# Mutations in a minibinder directed at a bacterial Trm112 family protein

A loop isoleucine, set between two acidic residues and a proline, was the most distinctive residue of the site on the target, a bacterial Trm112 family protein. The binder was a helical minibinder of 94 residues. All structures and binding effects described here were computed, and none was measured.

Target sequence: MMVSPELIEILACPETKQPVKLAEQDLVNKLNGLIEQGRLTNRAGKPVKDKMDAGLVREDGKFLYPIVEDIPVMLIDEGIPLEPL

Starting binder sequence: SAEELVAAATVAVNLIGGRPAALRILEAALRILRRLRRGERPSPDDVRELHDLVEDALIEFFPREIEEAARDLGTGEYTPEFMMAILRRAAARQ

Here is the predicted structure of the unmutated complex.
Amino acid sequence: MMVSPELIEILACPETKQPVKLAEQDLVNKLNGLIEQGRLTNRAGKPVKDKMDAGLVREDGKFLYPIVEDIPVMLIDEGIPLEPL
Amino acid sequence: SAEELVAAATVAVNLIGGRPAALRILEAALRILRRLRRGERPSPDDVRELHDLVEDALIEFFPREIEEAARDLGTGEYTPEFMMAILRRAAARQ
């Protein structure tokens, strides 16, 4: 997998600069299920269309940034709010 | 290696955020990753394009960190290692 622990250590939330960590598989599975149902919306208010391979959760647990095709999508508007879930 | 270049590109995208340069870097990196996933060698043109996009972003956004990394490493050559050294300094400053 392209996203190593060393890379994750360097990456941070593009908004708050908080550290991120790999999401648990259960969370990824839940989010991918919501994507399949058309029920997951990103921070920009747009439906998330692509299932993710993994995700990076912000230290405070409030946002996830998806990893799609081994690339962390570290853009503010692509963040997925976790609190409504 | 192309994988090391993609890693540097990912950090660069993370640091420059929603600027148009970040989207171009991300798209170029994905082209390389898609070939690597198929067990293929990345196109030399695609590697050169990604390299140039990352270099241009470093020059535009992190000139202080370039100067510091070049001094510390004794090189001005934009290898993936040098790019990552610049990006680590930029990340620490955030």

In the starting model, binder helix 1 lay against target Ile10, Leu11, Pro72 and Met74. Helix 2 met the loop isoleucine, Ile71, and its neighbours Glu69 and Asp70, while helix 5 also reached Ile10. Each mutant was built on the running best, initially the starting design, and its mutations were carried forward only if it ranked higher.

Mutant 1. Asn14→Val replaced a binder helix 1 residue that rested against target Leu11 and Met74 and hydrogen-bonded to the backbone of Ala12. In the prediction, the mutant seemed to bind less strongly than the running best. It could not be placed reliably on the target. A valine side chain cannot form hydrogen bonds, so loss of the link to Ala12 was a plausible cause.

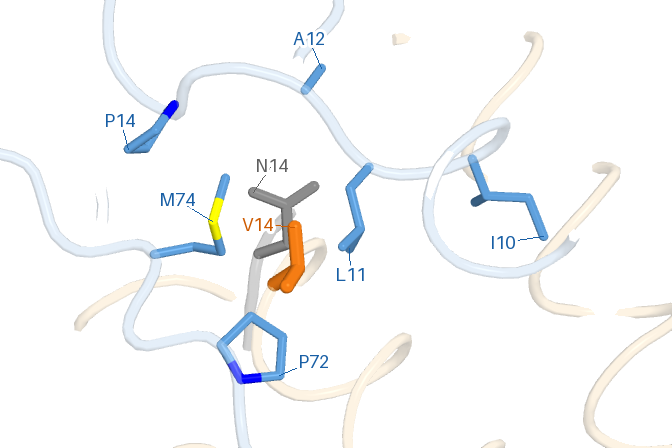
Asn14→Val is shown near target Leu11, Ala12 and Met74, with the old side chain gray, the new one orange and target residues blue. Only one of the repeated predictions is pictured each time, with dashes for its possible hydrogen bonds; the description keeps to bonds found in a majority of the models.

Mutant 2. Arg88→Asp altered the binder helix 5 residue that lay against target Ile10. In predicted binding, the advantage went to the running best. The mutant's position on the target was uncertain, but a short, charged aspartate probably covered isoleucine less well than the long aliphatic stem of arginine.

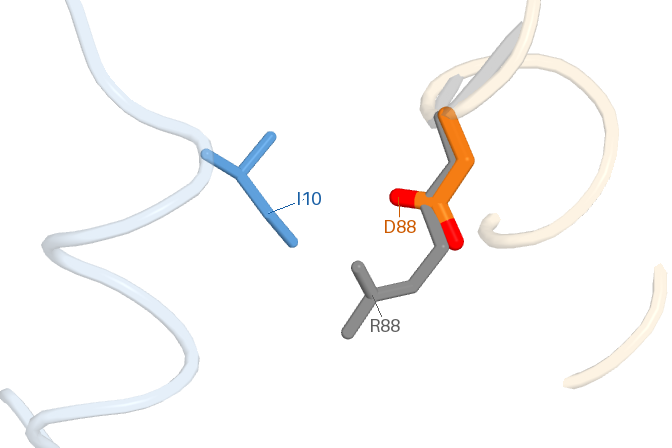
Arg88→Asp is shown beside target Ile10, with the mutant laid onto the earlier design's pose.

Mutant 3. Glu4→Ala and Arg88→Ala were made together. Binder Glu4, in helix 1, had no consistent target contact, whereas Arg88 touched target Ile10. The model suggested that the pair left affinity lower than before, and it gave no dependable complex. Reduced cover for Ile10 may have contributed, although neither mutation was tested alone.

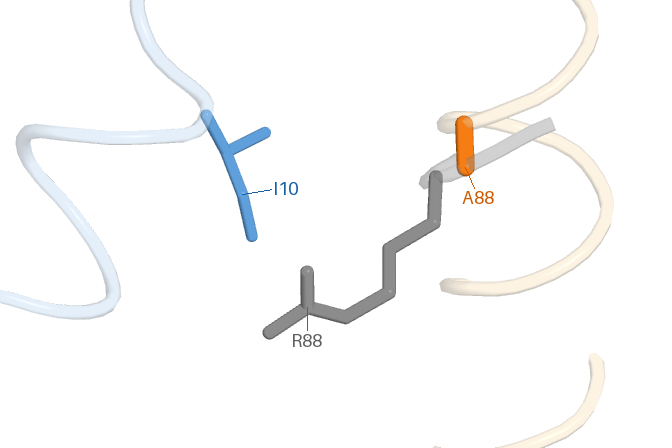
Arg88→Ala is shown with target Ile10.

Mutant 4. Asn14→Tyr put an aromatic ring where the binder's small amide had met target Leu11, Ala12 and Met74. The mutant was dropped, as it was predicted to bind worse. No clear binding arrangement emerged. Tyrosine can form hydrogen bonds, but its hydroxyl probably lay too far out to stand in for the amide.

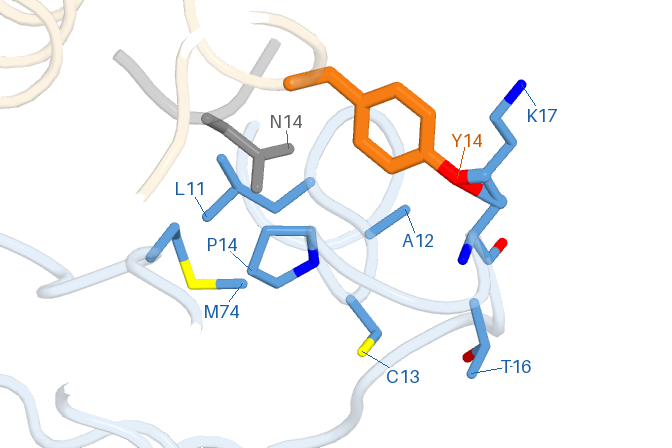
Asn14→Tyr is shown among target Leu11, Ala12, Pro14, Lys17 and Met74.

Mutant 5. Val11→Asp introduced a charge at a binder helix 1 position that had packed against target Ile10. The computed result pointed to weaker binding than for the running best. The new contacts could not be assigned; a likely cost was stripping water from a carboxylate next to a nonpolar side chain.

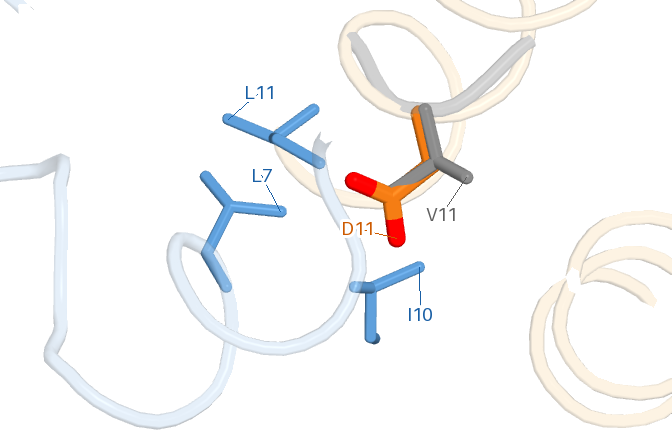
Val11→Asp is shown near target Leu7, Ile10 and Leu11, with the mutant superimposed on the earlier design's pose.

Mutant 6. Arg88→Phe exchanged the binder's flexible arginine beside target Ile10 for a rigid, nonpolar ring. The comparison of modelled binding favored the running best, and the mutant's placement was unresolved. Hydrophobicity alone was apparently insufficient here, so the reach, flexibility or charge of arginine may have mattered.

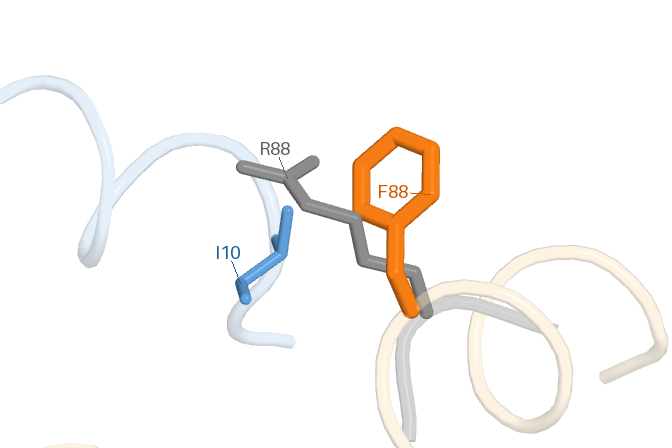
Arg88→Phe is shown next to target Ile10.

Mutant 7. Asn14→Glu lengthened and charged the binder side chain that contacted target Leu11, Met74 and the Ala12 backbone. The model suggested that this lowered affinity. No trustworthy geometry was obtained. Charged glutamate cannot donate a hydrogen bond as asparagine can, and its extra length may also have fitted poorly.

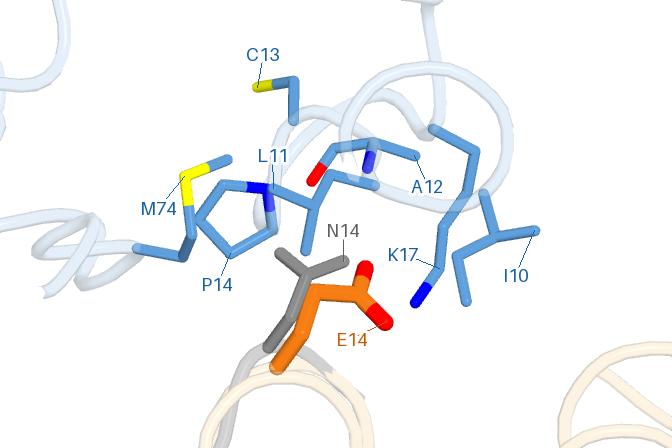
Asn14→Glu is shown with target Leu11, Ala12, Lys17 and Met74.

Mutant 8. Ala91→Gln enlarged a binder helix 5 residue that only grazed target Ile10. This mutant was set aside, with binding predicted to be worse. The longer polar side chain may have crowded the region around Ile10, but the complex was too uncertain to confirm this.

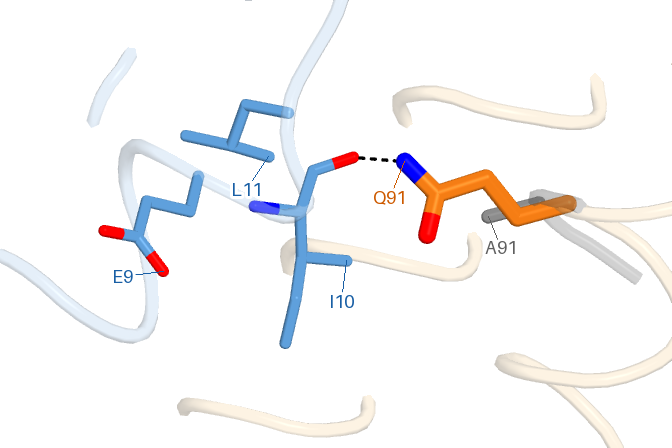
Ala91→Gln is shown near target Glu9, Ile10 and Leu11.

Mutant 9. Gly18→Ile was combined with Leu33→Ile. Binder Gly18, in a loop, brushed target Leu75, while Leu33, in helix 2, lay against target Met2, Asp70 and Ile71. The double mutant appeared, by computation, to bind less strongly than the running best, and it had no well-defined docking position. Branched isoleucine could have strained the loop or fitted the helix poorly, but the two effects could not be separated.

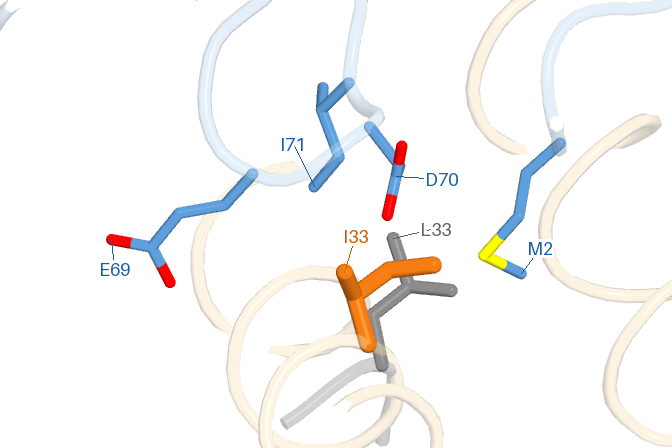
Leu33→Ile is shown with target Met2, Glu69, Asp70 and Ile71.

Mutant 10. Gly17→Leu added a bulky side chain to a binder loop residue in marginal contact with target Leu75. The running best held the advantage in predicted binding. The mutant's interface could not be read reliably; leucine may have been too large for the space or have disturbed the turn.

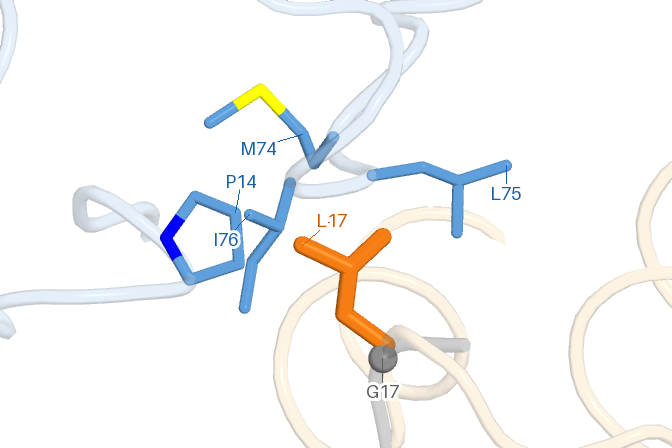
Gly17→Leu is shown near target Pro14, Met74, Leu75 and Ile76, with the mutant overlaid on the earlier design's pose.

Mutant 11. Leu30→Arg changed a binder helix 2 residue that rested on target Glu69 and Ile71. The model suggested that affinity was far higher than before, and the mutant became the running best. Arg30 kept the contact with Ile71, lost the packing against Glu69 and showed no salt bridge, so the contacts did not explain the large gain. Possibly its stem served as a nonpolar surface while its charge complemented the acidic loop at a distance.

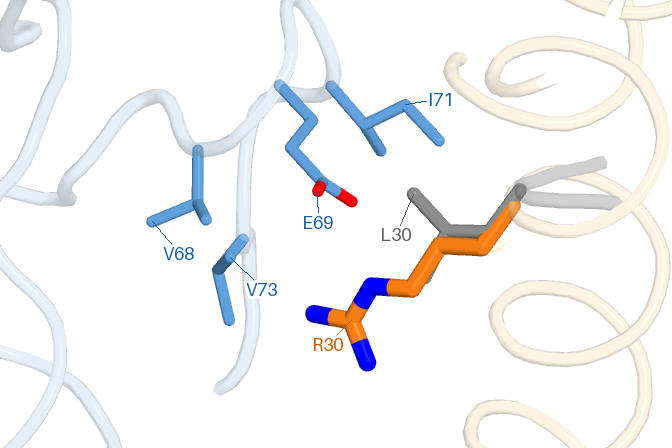
Leu30→Arg is shown with target Val68, Glu69, Ile71 and Val73.

Mutant 12. Asn14→Val was made in the binder now carrying Arg30, where Asn14 still engaged target Leu11, Met74 and the Ala12 backbone. The mutant was discarded, being predicted to bind far worse. It had no reliable position on the target, suggesting that Arg30 could not compensate for the missing amide.

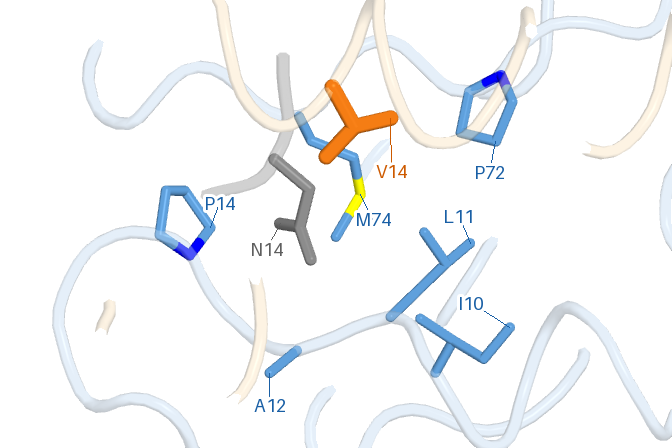
Asn14→Val is shown among target Ile10, Leu11, Ala12 and Met74.

Mutant 13. Val11→Arg placed a long, positive side chain where the binder's valine had touched target Ile10. In the prediction, it seemed to bind far less strongly than the running best. Its contacts were unresolved. Since charges of both signs had fared poorly here, the position probably called for a compact, nonpolar residue.

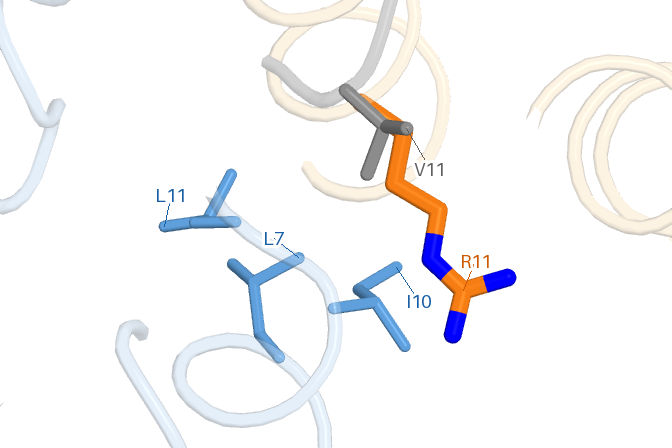
Val11→Arg is shown beside target Leu7, Ile10 and Leu11.

Mutant 14. Ala22→Ile enlarged a binder helix 2 residue that had no persistent contact with the target. Predicted binding was roughly a tie, and the running best was retained. Ile22 likewise found no lasting partner, and elsewhere binder Thr10 lost its contact with target Leu11. The added bulk presumably lay too far from the target to help.

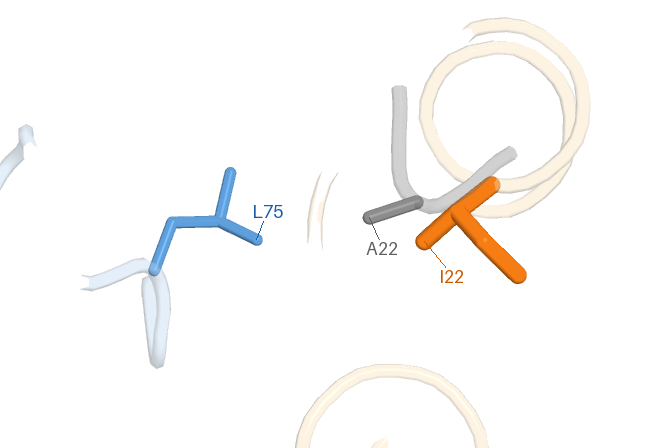
Ala22→Ile is shown with target Leu75.

Mutant 15. Leu33→Ser shortened a binder helix 2 residue that, in the running best, lay against target Met1, Asp70 and Ile71. The model put affinity higher than before, and Ser33 was carried forward with Arg30. The serine still touched Ile71 and formed a hydrogen bond to the backbone of target Glu69, while binder Val13 gained contact with target Leu75. A small hydroxyl-bearing residue probably suited the loop's polar backbone better than leucine did.

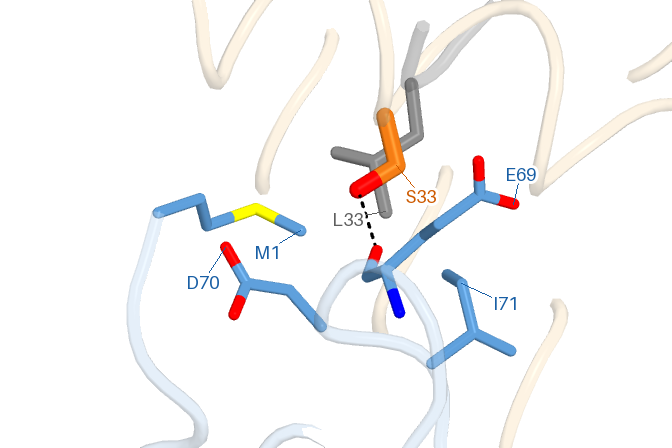
Leu33→Ser is shown near target Met1, Glu69, Asp70 and Ile71.

Mutant 16. Asn14→Val was introduced alongside Arg30 and Ser33, replacing the binder amide that met target Leu11, Met74 and the Ala12 backbone. The mutant was rejected, with computed binding far worse. This time the contacts could be read: Val14 touched Met74 but had neither the Leu11 contact nor the hydrogen bond. This supported the inference that both the shape and the amide of asparagine mattered.

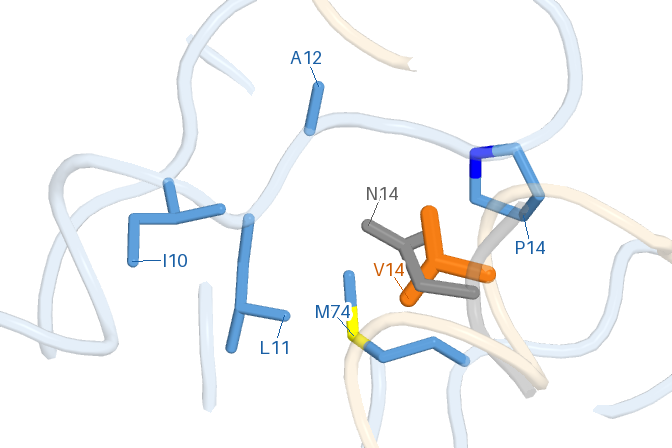
Asn14→Val is shown with target Leu11, Ala12, Pro14 and Met74.

Mutant 17. Gly17→Ser and Leu23→Arg changed a binder loop residue and a helix 2 residue, each in only faint contact with target Leu75. The mutant was predicted to bind more strongly than the running best, and both mutations were kept. Arg23 formed a salt bridge with target Glu78, Ser17 skimmed target Pro14, Met74, Leu75 and Ile76, and binder Leu26 gained packing against Leu75. The salt bridge was a plausible contributor, and serine may have fitted where leucine had not, but neither mutation was isolated.

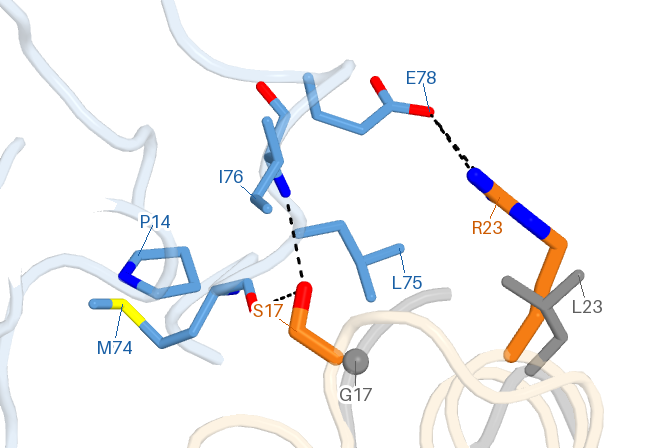
Gly17→Ser and Leu23→Arg are shown with target Pro14, Met74, Leu75, Ile76 and Glu78.

The overall best was mutant 17, which carried Gly17→Ser, Leu23→Arg, Leu30→Arg and Leu33→Ser. It ranked far above the starting design in predicted binding, and its interface was modelled with confidence.

Final binder sequence: SAEELVAAATVAVNLISGRPAARRILEAARRISRRLRRGERPSPDDVRELHDLVEDALIEFFPREIEEAARDLGTGEYTPEFMMAILRRAAARQ

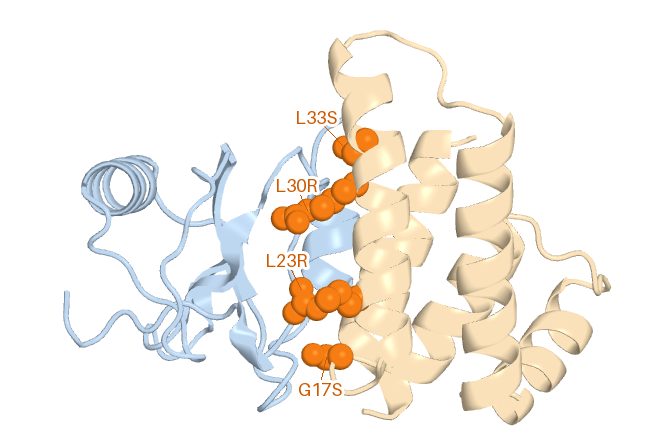
The whole final complex is shown with the target pale blue, the binder pale orange and the side chains that differ from the start as orange spheres.

Around target Ile10, Leu11 and Ala12, the predictions favored a binder with asparagine at position 14 to bond to the backbone, a compact nonpolar residue at 11, arginine at 88 and a small residue at 91. Along the target's acidic loop, they favored arginine at binder position 30, against Ile71, and serine at 33, bonded to the Glu69 backbone. Near target Leu75 and Glu78, they favored binder Ser17 and Arg23 as a pair.

Several unmutated binder residues also carried the modelled interface, though their importance was untested. Arg34 formed a salt bridge with target Glu69, and Arg37 did so with Asp53 and Asp70. Binder Glu3, Val6, Thr10, Val13 and Leu26 covered nonpolar target residues, and Gln94 hydrogen-bonded to target Lys17.

The predictions disfavored valine, tyrosine or glutamate at binder position 14, either charge at 11, aspartate or phenylalanine at 88, glutamine at 91 and leucine at 17. Overall, they favored close nonpolar packing, short polar side chains directed at the target backbone, and arginines near its acidic residues, while added hydrophobic bulk brought no predicted gain where it was tried.